# Mutating a minibinder against the repressor Bm3R1

A valine at the end of a helix marked the binding site on the HTH-type transcriptional repressor Bm3R1. With nearby leucines and alanines, it formed a nonpolar patch bordered by acidic residues and a few arginines.

Target sequence: MVDTILDAMSRVLVERGYAKTNTNLVAESAGISVGSLYQYFPNKDALIFALRERHVTRMLALFEDVAAHIDGAGSLQSDFEALIDALVAAHLVEPELNRILEEEFPAYNLPVSTEIRQRFFDAIRGVLEKHRGTLTTPDLDVATFVIQRMLKALINAVVLTGPGGLSPGSVRPEILPAVIGYLTAPRKDSQA

Starting minibinder, 63 residues: GPKRELTENRKLKVRKHYKRVLRAAPYRTPEQVERSIQLLKEYFAERVVGFEEFDEIYEEVKR

The predicted pose of the binder on its target:
Amino acid sequence: MVDTILDAMSRVLVERGYAKTNTNLVAESAGISVGSLYQYFPNKDALIFALRERHVTRMLALFEDVAAHIDGAGSLQSDFEALIDALVAAHLVEPELNRILEEEFPAYNLPVSTEIRQRFFDAIRGVLEKHRGTLTTPDLDVATFVIQRMLKALINAVVLTGPGGLSPGSVRPEILPAVIGYLTAPRKDSQA
Amino acid sequence: GPKRELTENRKLKVRKHYKRVLRAAPYRTPEQVERSIQLLKEYFAERVVGFEEFDEIYEEVKR
């Protein structure tokens, strides 16, 4: 039932936009009464938060599948190229929904659940551990945090085209050099 | 060797993405589904050898 309701929310949201979506339309699209819908989700905000959590979870699962197949036998560069491709490709599965969830809500940079954030962190950290000998970053947890933030921001730049701005084709080639440059940059010794 | 294994891993990744697009198809329009497939094809055509393999993967998954 929850998935049926969230599928309906996705349809209505993409068709009408955030402002014109209401619980009556979602219930109608789901083939249930408004009263039944209310038993699962008390309002539109609850629906959108749940849909966003599901959407991000589905994209994360695709990323985790790629990360799980990395054993460290390849280069750091080839492994991160695969991870970046996995993220971009995951965002292209439902690009219309992704755009609405990223752009139409009024600037709520609402965090996904701690569980989702931890899963993303763990997947990246696992790959970094397999390449620890080539990294110049002194703290693997800090490096993972930085990479997680870089990837989120840069992938959004590739999949969401800004007005009069850079094409996805011009941004995508820069992502790997940015990641590898941070991870392997020579580190300045602290002076005695 | 490592080159064949990397090639098969890329096929698996593309197949999983196409399957996810098709699992979302019941609540999307045919045009939205086709756009997702075209975006994925265009993305990988610039980055992975064997554009024809991606078409074969899509036809396999579409069934």

The binder laid two helices around that valine, target V93, while the loop between them reached toward the target's N-terminal helix. Structures and outcomes were computed rather than measured, with each effect drawn from a comparison of predicted interfaces. All mutations were in the binder.

## R20→E and E46→D

In the first helix, R20 rested on target L62 and V93 and against the like-charged target R58, while loop residue E46 had no consistent partner. Together, R20→E and E46→D were predicted to stabilize the complex, and this mutant became the current lead.

E20 kept the nonpolar contacts, binder R23 moved against target R58, and binder R35 gained a salt bridge to target E96. Less positive charge around R58 may have helped, although neither mutation was tested alone.

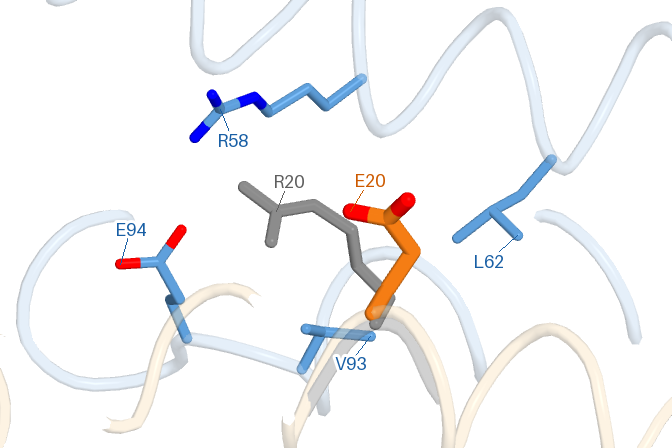
R20→E, with the old side chain gray, the new one orange, and target R58, L62, V93 and E94 blue. In every panel, a dashed line is a polar contact in that particular model; only those that persist from model to model count as bonds in the text.

## R28→K and L40→R

Loop residue R28 hydrogen-bonded to the backbone of target V93, touched E94 and paired with E96. L40, in the second helix, covered target A89 and L92. The mutant carrying R28→K and L40→R was predicted to be strongly deleterious and had no reliable binding pose. Lysine may not reproduce the guanidinium's network, and arginine may have put charge on a nonpolar surface.

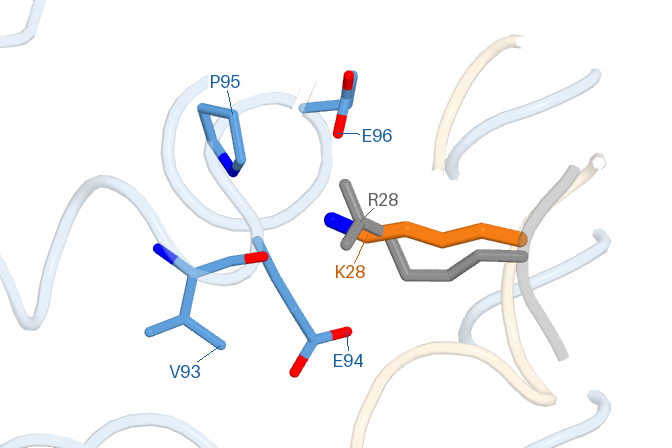
R28→K laid onto the earlier pose, beside target V93, E94, P95 and E96.

## K16→L

K16, in the first helix, lay against target D65 and formed a salt bridge with it. K16→L was predicted to be beneficial and was carried forward. Leucine still touched D65, without the charge pairing. The contacts did not explain the gain, though exposed salt bridges are often worth little and leucine favors a helix.

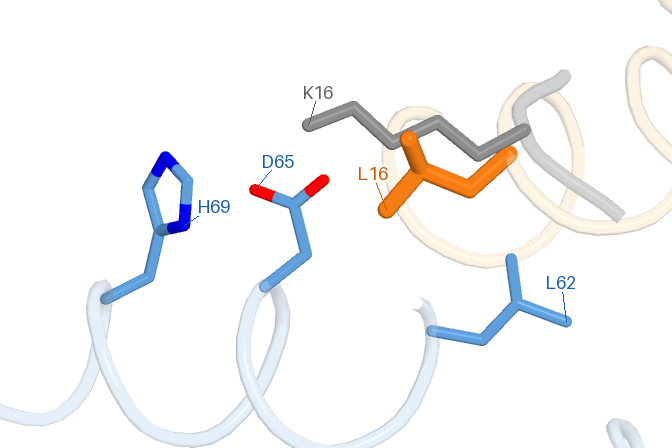
K16→L near target L62, D65 and H69.

## E20→Y and Y27→W

E20 touched target L62 and V93. Loop residue Y27 nestled against target D7, S10 and R11 and hydrogen-bonded to R58 and E94. Combining E20→Y with Y27→W was predicted to destabilize the complex severely, leaving the binder's placement uncertain. Tryptophan is larger and lacks tyrosine's hydroxyl, so it may have fitted that polar niche poorly, but its effect was not isolated.

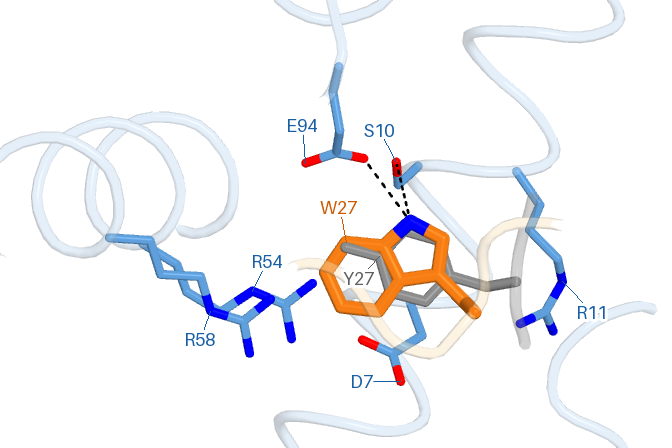
Y27→W among target D7, S10, R11, R54, R58 and E94.

## E20→F and R23→L

E20→F and R23→L made successive turns of the first helix nonpolar, where E20 had met target L62 and V93 and R23 had met target R58. The pair was predicted to be very harmful. No dependable pose emerged, so I could only suspect that this edge of the interface needed some polar character.

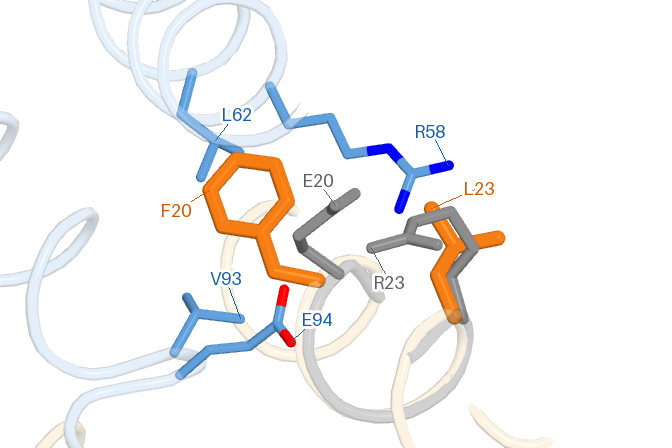
E20→F and R23→L superimposed on the earlier pose, with target R58, L62, V93 and E94.

## V21→Y and Q32→R

V21 in the first helix sat on target V93, and Q32 in the second leaned on target E96. For V21→Y with Q32→R, the prediction was a large destabilization with no trustworthy pose. Arginine near a glutamate seemed reasonable, making crowding by the tyrosine the likelier, though unproven, cause.

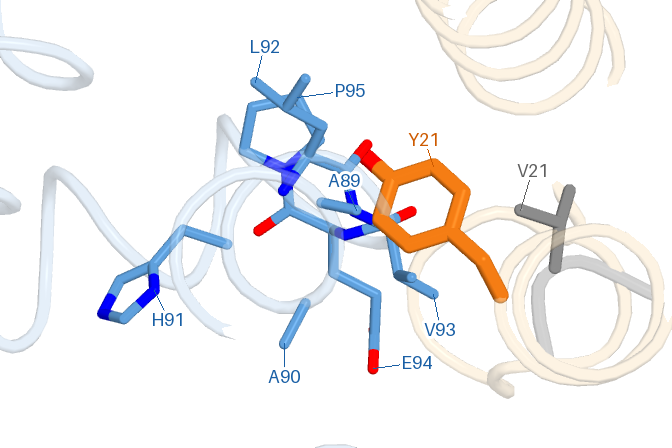
V21→Y placed on the earlier pose, alongside target A89 through P95.

## R23→W

R23→W replaced the first-helix arginine lying against target R58. This single mutation was predicted to be highly deleterious, and the binder could not be placed with confidence. Removing a like-charge pairing was evidently not enough. The indole may have been too bulky, or R23 may have supported its own helix by pairing with binder E20.

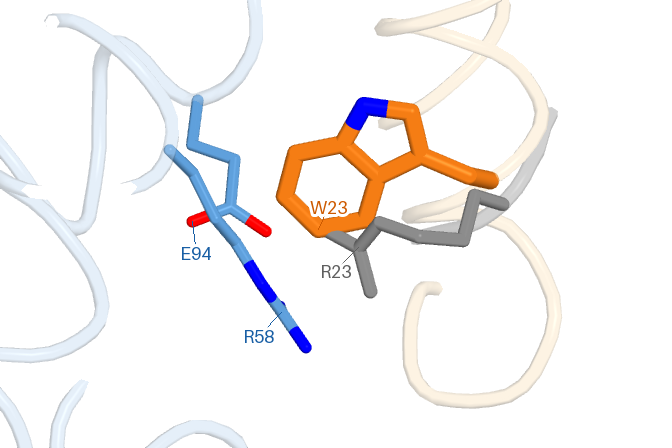
R23→W beside target R58 and E94.

## H17→K and R23→Q

H17, in the first helix, touched target L62 and A89 and hydrogen-bonded to the backbone of A90, while R23 flanked target R58. H17→K with R23→Q was predicted to do substantial harm and gave no settled pose. Lysine may have buried a charge in the nonpolar patch, but the loss of R23 could again have contributed.

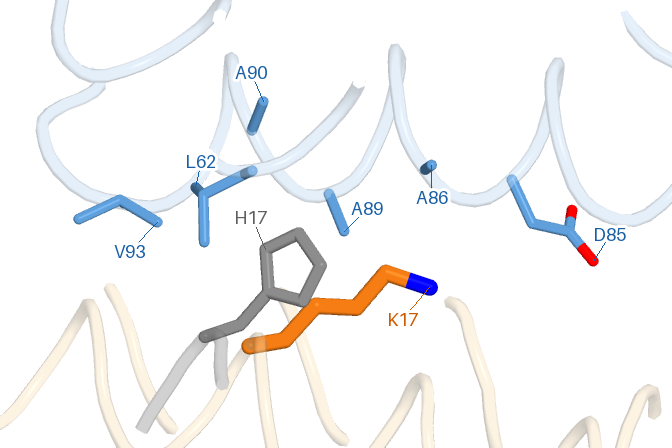
H17→K with target L62, D85, A86, A89, A90 and V93.

## L16→V and L40→V

L16→V and L40→V shortened a leucine in each helix, the former touching target D65 and the latter target A89 and L92. They were predicted to destabilize the complex greatly, and the pose became unreliable. Valine's shorter reach and lower helix propensity could have mattered at either position.

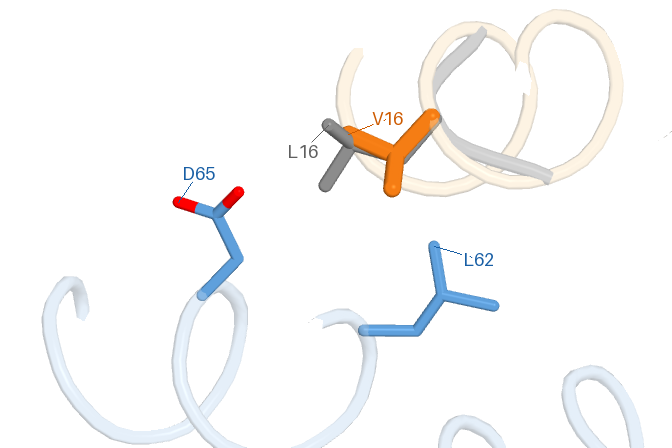
L16→V overlaid on the earlier pose, near target L62 and D65.

## A24→Y and R47→E

A24, late in the first helix, sat against target E94. Loop residue R47 formed salt bridges with target E81 and D85, close to target R172. A strongly deleterious effect was predicted for A24→Y with R47→E, without a credible pose. The tyrosine may have lacked room, or the glutamate may have been repelled by R47's former acidic partners.

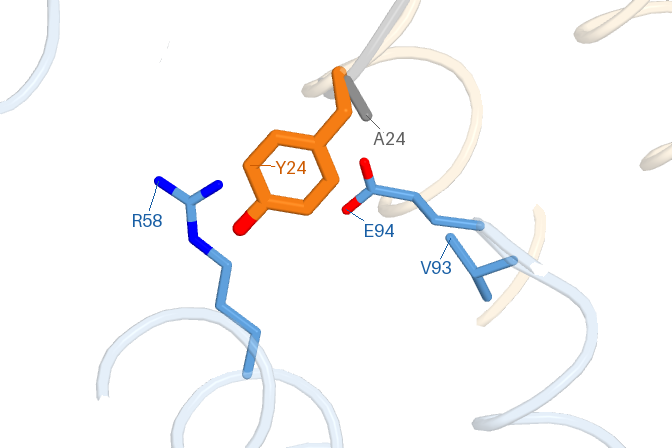
A24→Y set onto the earlier pose, with target R58, V93 and E94.

## S36→W and L39→A

In the second helix, S36 hydrogen-bonded to the target backbone at L92 and V93, and L39 lay over target L92 and P95. S36→W and L39→A were together predicted to be severely harmful, with the binding geometry left in doubt. Tryptophan probably could not fit so near the backbone, while alanine would have given up nonpolar contact.

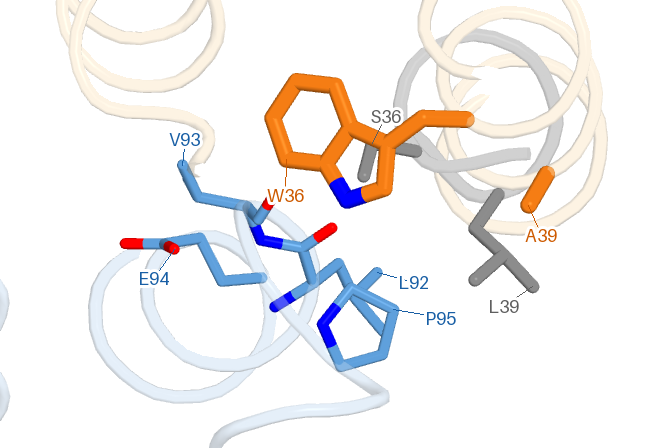
S36→W and L39→A laid onto the earlier pose, facing target L92 through P95.

## K13→I and H17→F

In the first helix, K13 only grazed target V66 and A82, while H17 contacted target L62, A89 and the A90 backbone. K13→I with H17→F was predicted to stabilize the complex greatly, and this mutant became the current lead.

I13 settled among target V66, A82, D85 and A86, and F17 covered target A89, L92 and V93. Binder N9 and L12 gained contacts with target A82 and V66, respectively, and binder R10 paired with target E81. Meanwhile, binder E20 lost target L62, binder R35 lost target E96, and binder L40 lost target L92. Better nonpolar burial probably outweighed these losses and the histidine's hydrogen bond, though the credit could not be divided between the mutations.

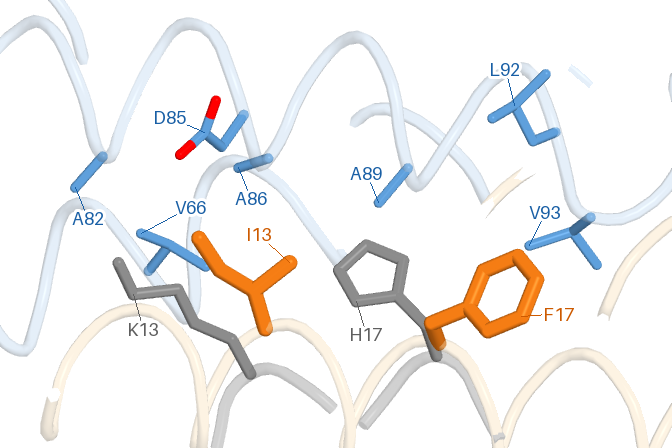
K13→I and H17→F with target V66, A82, D85, A86, A89, L92 and V93.

## R10→H and Y43→H

R10 held the first helix's salt bridge to target E81. Y43, in the second, hydrogen-bonded to target D85 and touched V88 and R172. R10→H with Y43→H was predicted to be neutral and was not retained.

Both histidines hydrogen-bonded to target D85, H10 still touched E81, and H43 kept V88 and R172. Binder R4 took over the salt bridge, so the exchanges plausibly balanced.

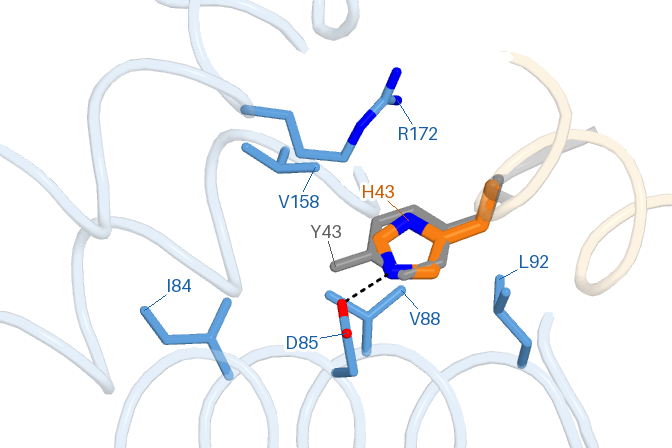
Y43→H among target I84, D85, V88, L92, V158 and R172.

## L39→I and L40→M

L39→I and L40→M altered adjacent second-helix leucines, the first resting on target L92 and P95 and the second on target A89. The pair was predicted to be harmless, and the current lead stayed. I39 kept only L92, which M40 just brushed. Some lost contact seemed tolerable while both side chains remained sizeable and nonpolar.

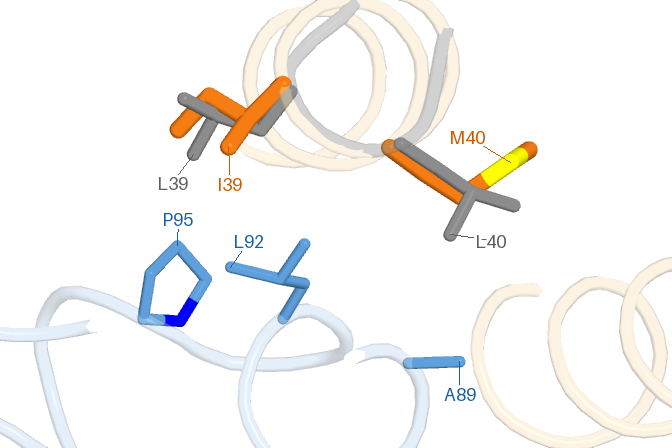
L39→I and L40→M beside target A89, L92 and P95.

## F44→Y

F44→Y added a hydroxyl to a second-helix ring lying against target D85. Predicted stability was essentially unchanged, so F44 remained. Tyrosine kept the contact and added a hydrogen bond to D85, which perhaps only repaid the cost of displacing water.

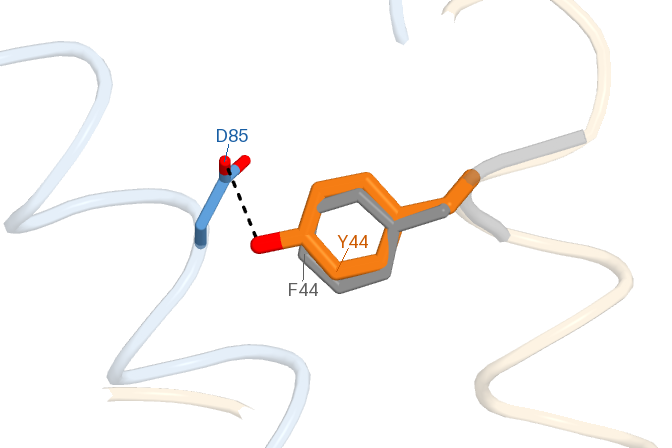
F44→Y next to target D85.

## L12→Q and E20→Y

Along the first helix, L12 touched target V66 and H69, and E20 touched target V93. The effect of L12→Q with E20→Y was predicted to be neutral, and neither was kept.

Q12 scarcely reached H69, whereas Y20 spread over target A61, L62 and V93, so a loss and a gain may have cancelled. Tolerance of Y20 here pointed toward Y27→W as the trouble in the earlier pairing, although the background had since changed.

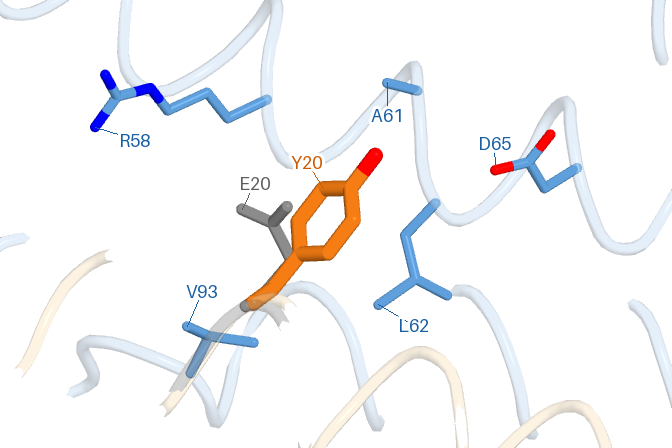
E20→Y with target R58, A61, L62, D65 and V93.

## What Bm3R1 wanted from a binder

The best design carried K13→I, K16→L, H17→F, R20→E and E46→D. Its interface was modelled with confidence, and it was predicted to form a far more stable complex than the start.

Final sequence: GPKRELTENRKLIVRLFYKEVLRAAPYRTPEQVERSIQLLKEYFADRVVGFEEFDEIYEEVKR

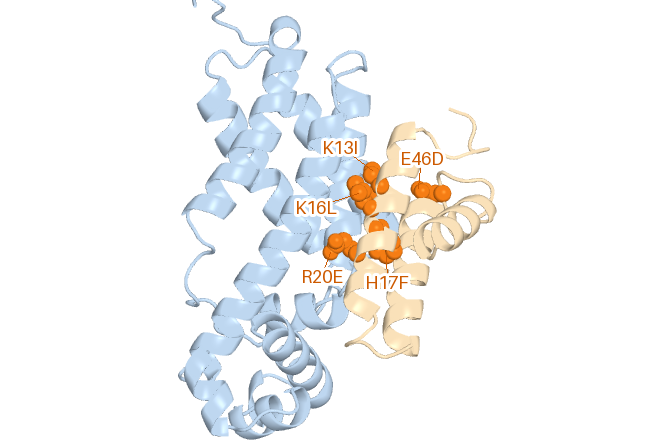
The final complex, with the target pale blue, the binder pale orange, and side chains that differ from the start as orange spheres.

The predictions favored a nonpolar face on the binder's first helix, with I13, L16, F17 and a compact V21 covering the target from L62 and V66 to A89 and V93. On the second helix, they were compatible with leucine-sized nonpolar side chains at 39 and 40 and with more than one kind of ring at 43 and 44.

Polar contacts surrounded this core. Binder Y27 bonded to target R58 and E94, binder R28 and S36 held the target backbone around V93, and binder R10 and R47 met the acidic edge at target E81 and D85, with R10 apparently replaceable.

The predictions disfavored every mutant that lost binder R23. They also argued against bulk at 21, 24 and 36, tryptophan at 27, positive charge at 17 and 40, valine at 16 and 40, and charge reversal at 47, although these cautions rested on paired mutations.